The binder in this tutorial covers a patch made mostly of loops on a nucleotidyltransferase domain-containing protein from Pseudomonadota. One loop offers an arginine, a proline and a tyrosine, while a neighboring stretch runs out of a helix and exposes backbone groups. Every structure and every effect on binding described here comes from computation, not experiment.

Target sequence: MTRSAAVDLPADHRRIVLEILRANLPPSTKAWVFGSRAFGRARPYSDLDLAVDSGRALTLDELAILGEGFAESDLPYRVDLVDWHNLDDRFRQTIAAERVALAESTP

Starting minibinder, 77 residues: MRTPAEQVREFVEKYRGRISPIELAIFLAMERDLRATDDPREAYEIREQAAYLIKKTLRRVLGPEYRREFREVMADR

Backbone model:
């Protein structure tokens, strides 16, 4: 069952997110939305809660580059990015229960 | 003393024509919700989100000199 089309994220915003991830992370990277936008109850200005799994823990430099990418983008809200491999097991379970795949391949 | 909704509206009016369509739609949604809410926690959260977008917009529009204007826009009055 795919949830990516049901995520509360306009298509032009989704494209921006995917372009930033593709530019800075390996092509095999998986990404999910969680929090309010995954439930379809977000406001247009709600933060985007985003989890990424690149297959390993991201370095501080990689996280900083991603943060700068989102901050410089046309997205009109804060992106709260978490690295799947830097989470404790409890938080992973919480995100896994509510997350919706963003996309694994993008046009 | 201006309300958070008035603060957002004043910013939009001052920077009309220099706000992108994406930013404008978001600011209008923020103003609408700030006028509608009677929950202080919700109002605080929306104001913080508005502050983020105002700062981002001012940095794009004004470049390095944005900080003085940001402080003036966000001043509690």
């Amino acid at each position: 069952m795919t949830r990516s089309a049901a995520v509360d994220l306009p298509a032009d915003h989704r494209r921006i997110v995917l372009e930033i991830l593709r530019a800075n992370l390996p092509p095999s990277t998986k990404a999910w939305v969680f929090g309010s936008r995954a439930f379809g109850r977000a406001r247009p200005y709600s933060d985007l809660d985003l989890a990424v799994d690149s297959g390993r823990a991201l370095t501080l430099d990689e996280l900083a580059i991603l943060g700068e990418g989102f901050a410089e983008s046309d997205l009109p809200y804060r992106v709260d990015l978490v690295d799947w491999h830097n989470l404790d097991d409890r938080f992973r379970q919480t995100i896994a229960a509510e997350r919706v795949a963003l996309a694994e391949s993008t046009p | 003393m201006r309300t958070p909704a008035e603060q957002v509206r004043e910013f939009v009016e001052k920077y009309r024509g220099r706000i992108s369509p994406i930013e404008l739609a978001i600011f209008l949604a923020m103003e609408r919700d700030l006028r509608a809410t009677d929950d202080p926690r919700e109002a605080y959260e929306i104001r913080e989100q508005a502050a983020y977008l105002i700062k981002k917009t001012l940095r794009r529009v004004l470049g390095p000199e944005y900080r003085r204007e940001f402080r003036e826009v966000m001043a509690d009055r």

The binder meets this surface with its second and third helices. Its Ile26, Ala29, Met30, Asp33, Ile46 and Gln49 surround target Tyr45, and its Asp33 and Glu42 form salt bridges with target Arg43. Binder Ile22, Ile26 and Leu53 rest against target Pro76, and binder Tyr52 lies along target Tyr77 and Arg78. Binder Lys56 hydrogen-bonds to the target backbone at Phe70, Ala71, Ser73 and Leu75.

Each round makes one or more swaps in the binder and compares the variant with the current lead, the best design so far. We begin from the starting sequence.

How does D33E compare with the current lead in predicted affinity?

Result: It falls short. On helix 2, the new glutamate keeps the salt bridge to target Arg43 but loses aspartate's hydrogen bond and packing with target Tyr45. The charge is unchanged, so the extra carbon probably puts the carboxylate out of position to serve both partners.

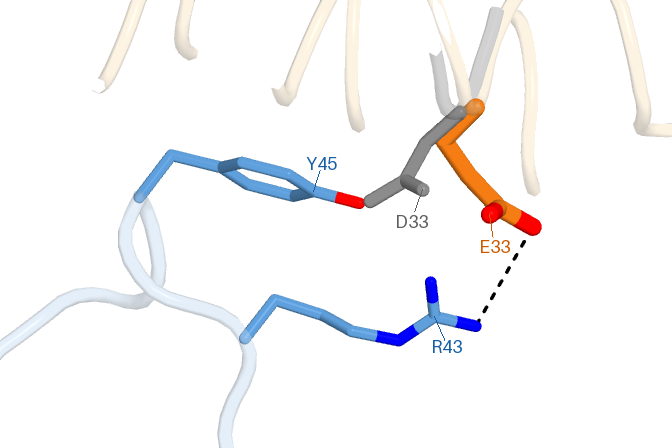
D33E beside target Arg43 and Tyr45, with the old side chain in gray, the new one in orange and target residues in blue. Only one of the repeated predictions is pictured each time, with dashes for its possible hydrogen bonds; the description keeps to bonds found in a majority of the models.

Where does E42A+I46K+Q49N land relative to the current lead in predicted binding?

Result: Far below it, with no reliable placement on the target. These helix 3 swaps remove an acid that pairs with target Arg43, and put a charge and a shorter amide against target Tyr45. Any of them could be responsible.

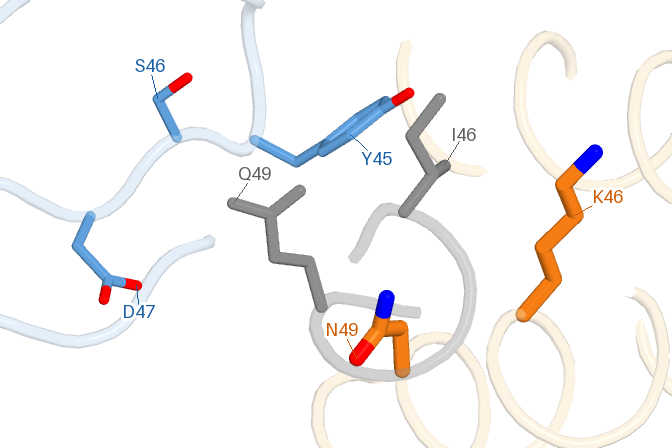
Q49N and I46K with target Tyr45, Ser46 and Asp47.

Up, down or flat: what does A29F+Y52D+K56R do to predicted binding?

Result: Sharply down, and the modelled complex is too uncertain to read. Phenylalanine may crowd target Tyr45, aspartate gives up the ring lying along target Tyr77 and Arg78, and arginine may fit the target backbone less well than lysine.

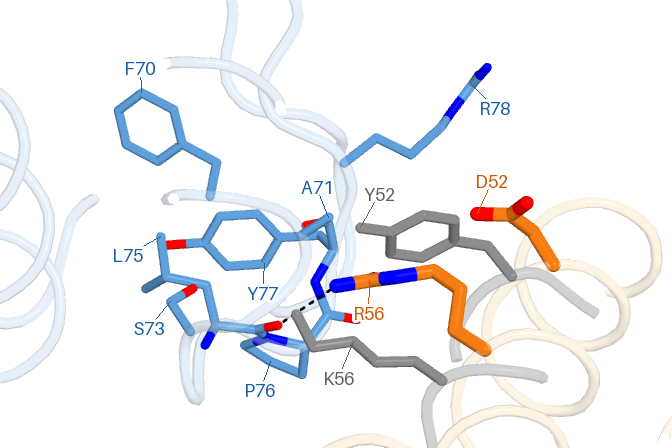
K56R and Y52D with target residues including Phe70, Leu75, Tyr77 and Arg78.

Can we make A25E without a predicted loss of binding?

Result: Yes, binding is expected to hold steady. Neither alanine nor glutamate makes a consistent target contact from this helix 2 position. With no gain, the current lead stays as it is.

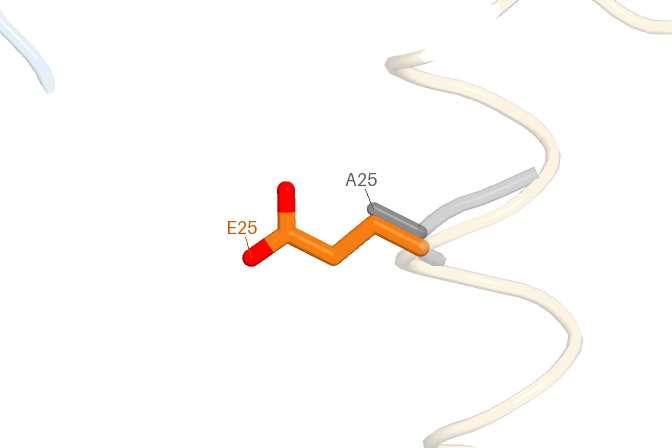
A25E, with no target residue close enough to be drawn.

Is I26V+Y52H+K56Y predicted to bind more or less avidly than the current lead?

Result: Much less avidly, with no trustworthy binding arrangement. Valine offers less surface to target Pro44, Tyr45 and Pro76, histidine brings a smaller ring to target Tyr77 and Arg78, and tyrosine replaces the amine that bonds to the target backbone. Their effects cannot be separated here.

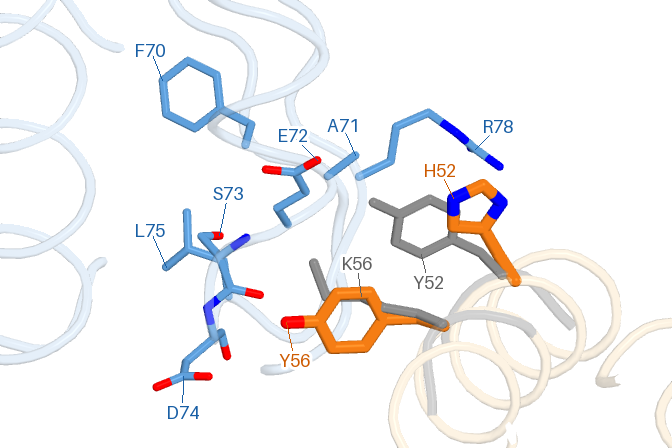
K56Y and Y52H, laid onto the earlier design's pose, with target residues including Phe70, Ser73, Leu75 and Arg78.

How does the predicted affinity of L53E measure up to the current lead's?

Result: It falls far short, and the binder's position becomes uncertain. The leucine on helix 3 covers target Pro76. A proline ring offers a carboxylate nothing to pair with, so the likely cost is burying a charge where a nonpolar contact belongs.

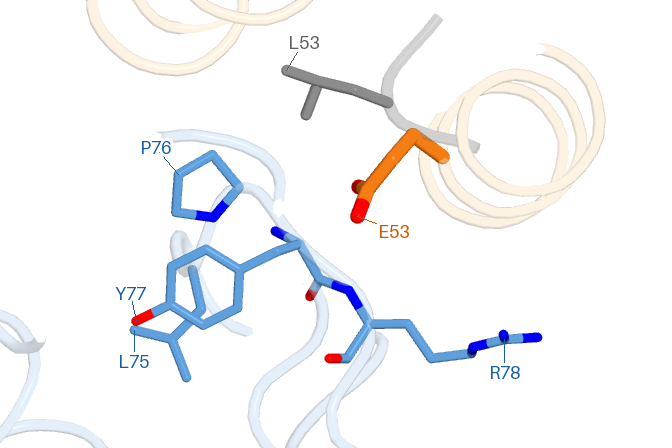
L53E with target Leu75, Pro76, Tyr77 and Arg78.

Where does A29L+D33S+Y52L stand against the current lead in modelled binding?

Result: Far below it, without a dependable picture of the complex. Serine cannot form the salt bridge to target Arg43, one leucine adds bulk beside target Tyr45, and the other replaces the aromatic contact with target Tyr77 and Arg78. The damage may be shared.

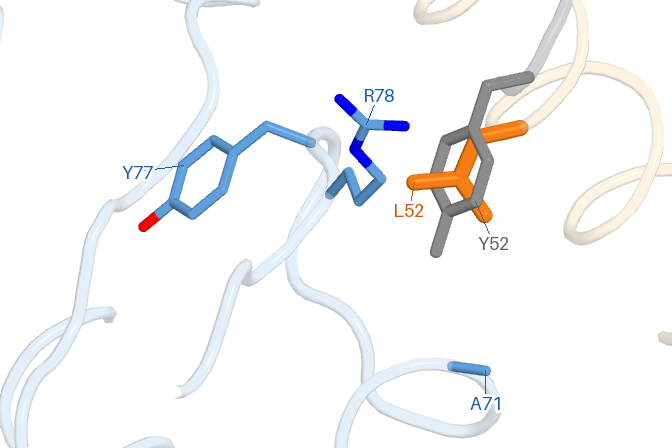
Y52L with target Ala71, Tyr77 and Arg78.

Does Q49L send predicted binding up, send it down or leave it flat?

Result: Down. Leucine on helix 3 still touches target Tyr45, as glutamine does, but binder Lys56 loses its hydrogen bond to the backbone of target Phe70. The swap may shift how the helix sits. A greasier side chain is not automatically a better neighbor for an aromatic ring.

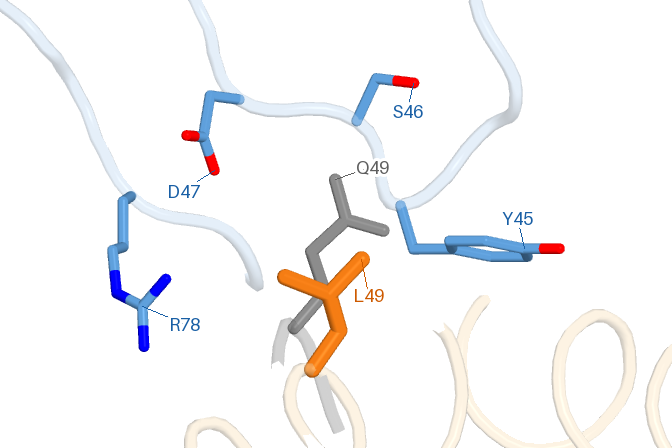
Q49L with target Tyr45, Ser46, Asp47 and Arg78.

Could we adopt K56Y and expect to keep our binding?

Result: No, binding is predicted to drop. Tyrosine lies against target Asp74, Leu75 and Pro76 and hydrogen-bonds to the Asp74 backbone, but lysine's network of backbone bonds is gone. Binder Ile22 also leaves target Pro76, and binder Ile26 leaves target Pro44. A charged amine probably suits the carbonyls at the end of this target helix better than a ring can.

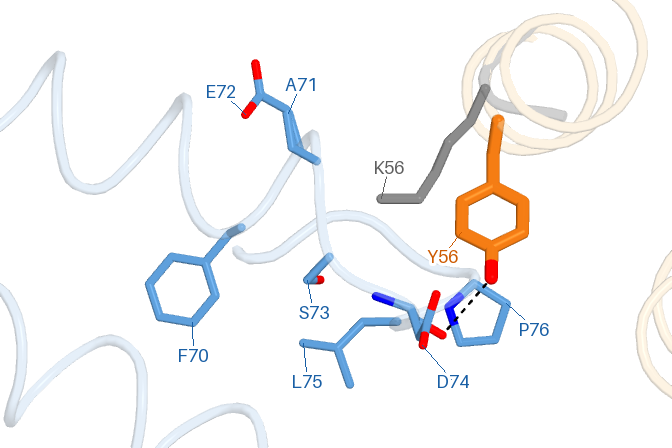
K56Y with the target stretch from Phe70 to Pro76.

Should we expect I46L to bind more or less avidly than the current lead?

Result: Less avidly, by prediction. Both isomers reach target Tyr45 from helix 3, but with leucine, binder Ile22 loses contact with target Pro76. Isoleucine's branching may seat the binder better, though the contacts give no clear explanation.

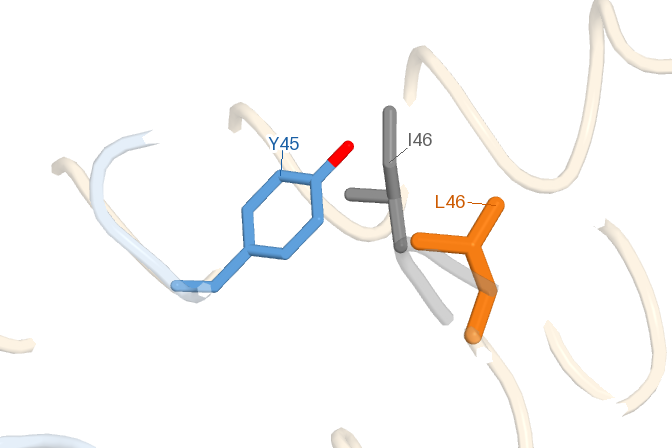
I46L beside target Tyr45.

How does M30L+D33N+E42K compare with the current lead in computed affinity?

Result: It falls far short, and no convincing complex emerges. Of the acids facing target Arg43, one becomes neutral and the other positive, which plausibly turns attraction into repulsion. The change from methionine to leucine against target Tyr45 may also contribute.

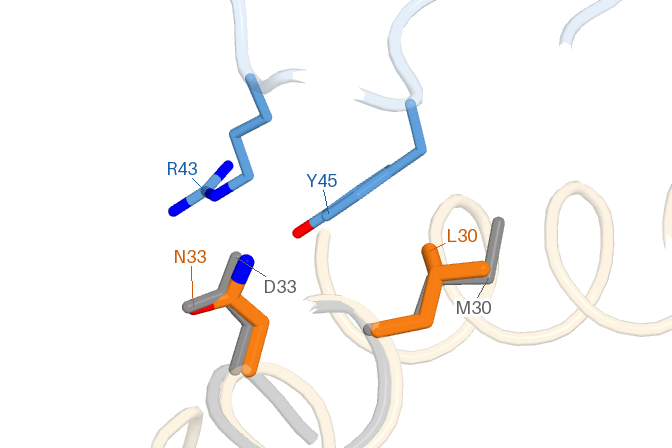
D33N and M30L, laid onto the earlier design's pose, with target Arg43 and Tyr45.

Where do the predictions put Q7R+M30Y+D33E relative to the current lead?

Result: Far below it, with the docking left in doubt. D33E already costs predicted binding alone. The added tyrosine may crowd target Tyr45, although a contribution from binder position 7, on helix 1 and without regular target contact, cannot be excluded.

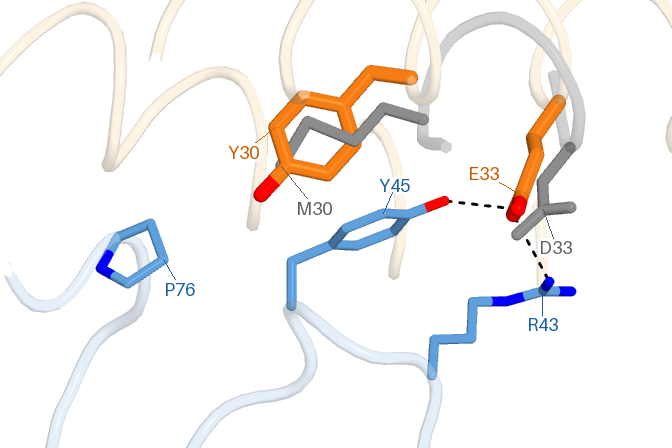
D33E and M30Y with target Arg43, Tyr45 and Pro76.

Up, down or flat: how does I26L affect predicted binding?

Result: Up. Leucine on helix 2 touches the same target residues as isoleucine: Pro44, Tyr45 and Pro76. Binder Ile22 loses its contact with target Pro76, and binder Asp33 its packing against target Tyr45, so added contacts do not explain the gain. Leucine may fit among these rings more comfortably, and it generally favors helices. I26L is carried forward in the current lead.

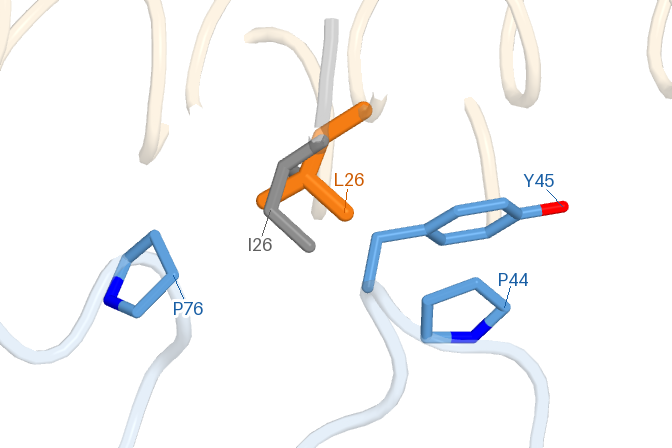
I26L with target Pro44, Tyr45 and Pro76.

Can we add I22E+A25R+T57I without sacrificing predicted binding?

Result: Yes, binding is expected to improve. On helix 2, Glu22 replaces an isoleucine that no longer holds a target contact. It hydrogen-bonds to and rests against target His13, despite coming near the like charge of target Asp12. Binder Arg25 grazes target Pro44, while position 57 on helix 3 has no consistent target contact before or after. The His13 bond is a plausible source of the gain, but no variant isolates it. All three swaps join the current lead.

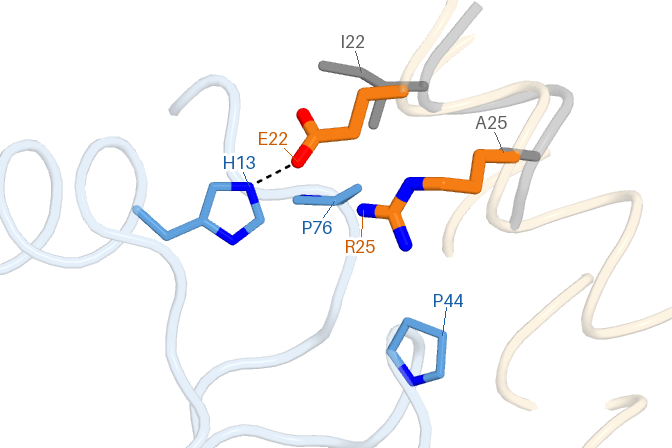
I22E and A25R with target His13, Pro44 and Pro76.

Is I19L modelled to bind more or less avidly than the current lead?

Result: About as avidly. Neither side chain engages the target from this binder loop. Binder Glu22 is no longer close to target Asp12, and binder Asp33 loses its packing against target Arg43, with no clear net effect. The swap is not kept.

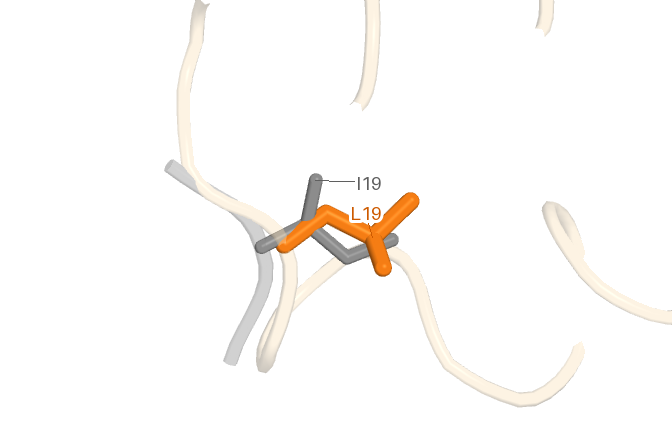
I19L, with no target residue near enough to be shown.

How does Y44A compare with the current lead in expected affinity?

Result: It matches it closely. Binder Tyr44 is on helix 3 but makes no lasting contact with the target, and neither does alanine, which probably explains why losing a whole ring matters so little. The current lead keeps its tyrosine.

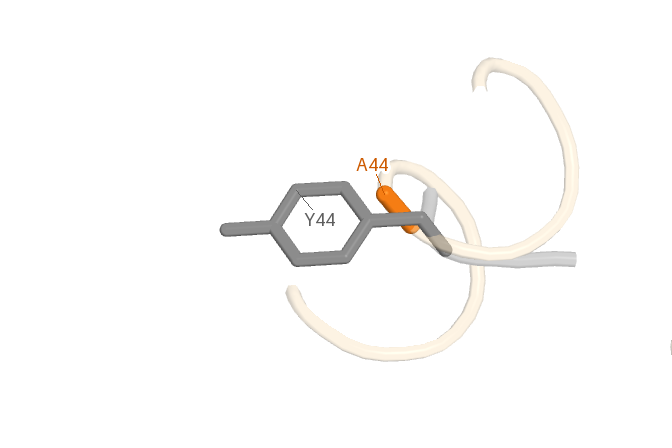
Y44A, with no target residue within drawing range.

Where does L26F+E42Y+L53M land against the current lead in predicted binding?

Result: Below it. Binder Phe26 keeps leucine's partners and also reaches target Tyr77, and binder Met53 still covers target Pro76. Binder Tyr42 touches and hydrogen-bonds to target Arg43, but the salt bridge is lost. That charge pair may be worth more than the added packing, though the swaps are tested only together.

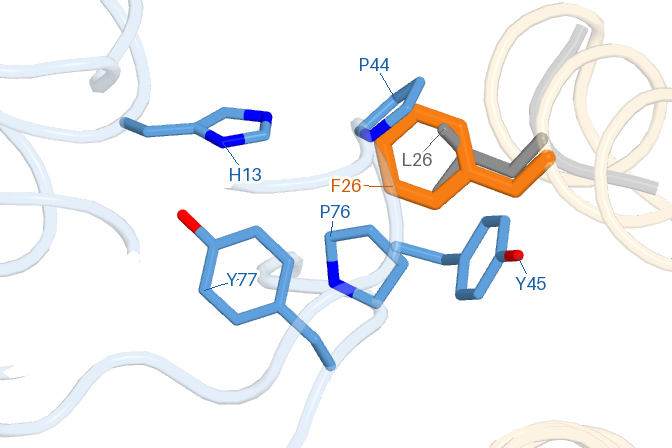
L26F with target His13, Pro44, Tyr45, Pro76 and Tyr77.

Does predicted binding rise, fall or stay flat with R25I+L26I+K56F?

Result: It falls steeply. Binder Ile25 loses arginine's light touch on target Pro44, although binder Ala29 now meets that proline. Position 26 keeps its partners but gives back the earlier favorable swap. Binder Phe56 only brushes target Ala71 and Ser73, and cannot replace lysine's backbone hydrogen bonds. The single swaps at 26 and 56 suggest that both positions contribute.

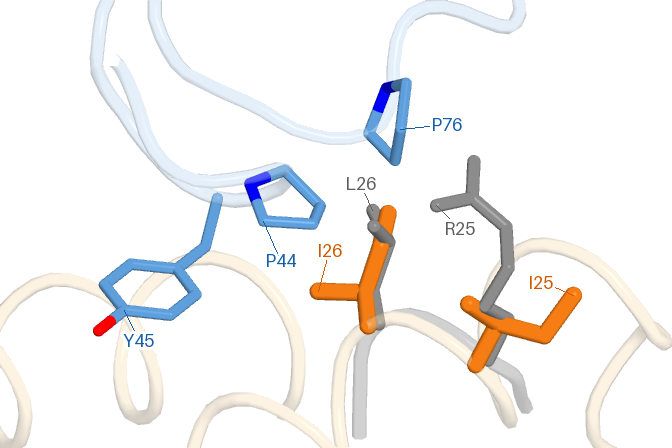
L26I and R25I with target Pro44, Tyr45 and Pro76.

Can we take R25K+M30G+Y52E without worrying about predicted binding?

Result: No, a large drop is predicted. Binder Lys25 makes no regular contact, Gly30 scarcely reaches target Tyr45, and Glu52 leaves target Tyr77 and only skims Arg78, forming no salt bridge. Binder Lys56 gains contact with target Pro76, but the lost packing probably outweighs it. Glycine may also loosen helix 2.

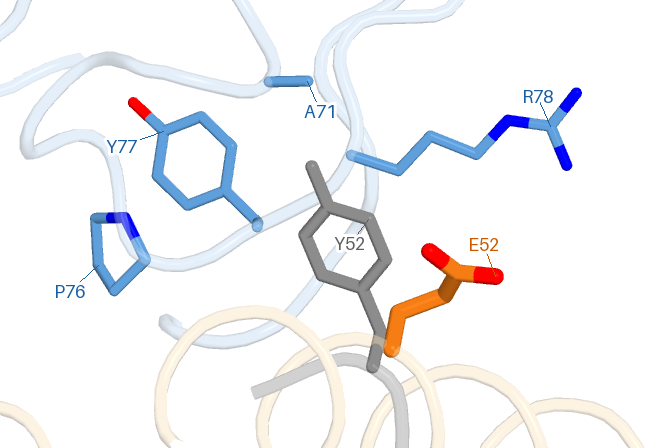
Y52E with target Ala71, Pro76, Tyr77 and Arg78.

The best design overall carries I22E+A25R+I26L+T57I. Its predicted binding is far better than that of the starting design, and its interface is modelled with confidence.

Final sequence: MRTPAEQVREFVEKYRGRISPEELRLFLAMERDLRATDDPREAYEIREQAAYLIKKILRRVLGPEYRREFREVMADR

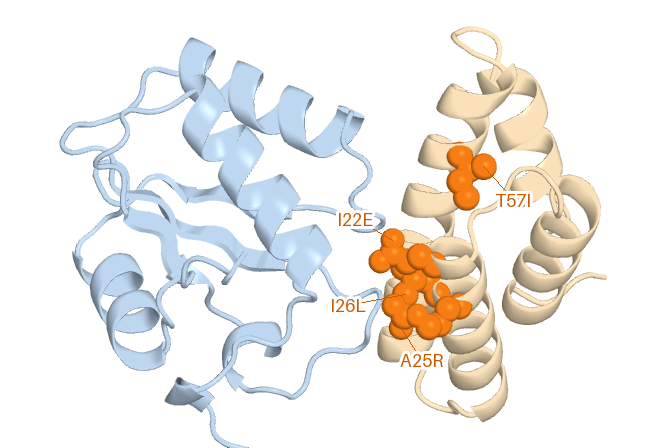
The whole final complex, with the target in pale blue, the binder in pale orange and side chains that differ from the start as orange spheres.

So what does this target want from a binder? The predictions favor a close, largely nonpolar fit around target Pro44, Tyr45 and Pro76. On the binder, that means leucine at 26 and 53, isoleucine at 46 and the polar glutamine at 49. They also favor keeping Ala29 and Met30 beside target Tyr45, and Tyr52 along target Tyr77 and Arg78, although these are changed only in combinations.

Around that core, the predictions favor specific polar partners: binder Asp33 and Glu42 for target Arg43, with the short aspartate also bonding to target Tyr45, and binder Lys56 for the target backbone at Phe70, Ser73 and Leu75. Binder Glu22 extends the interface to target His13, with its benefit seen only alongside Arg25 and Ile57.

The predictions argue against an acid facing target Pro76, a ring in place of binder Lys56 and removing the acids beside target Arg43. The swaps tried at binder positions 19 and 44, outside the interface, make little difference. Within it, even a change between leucine and isoleucine can move predicted binding either way, so each position needs testing for shape as well as chemistry.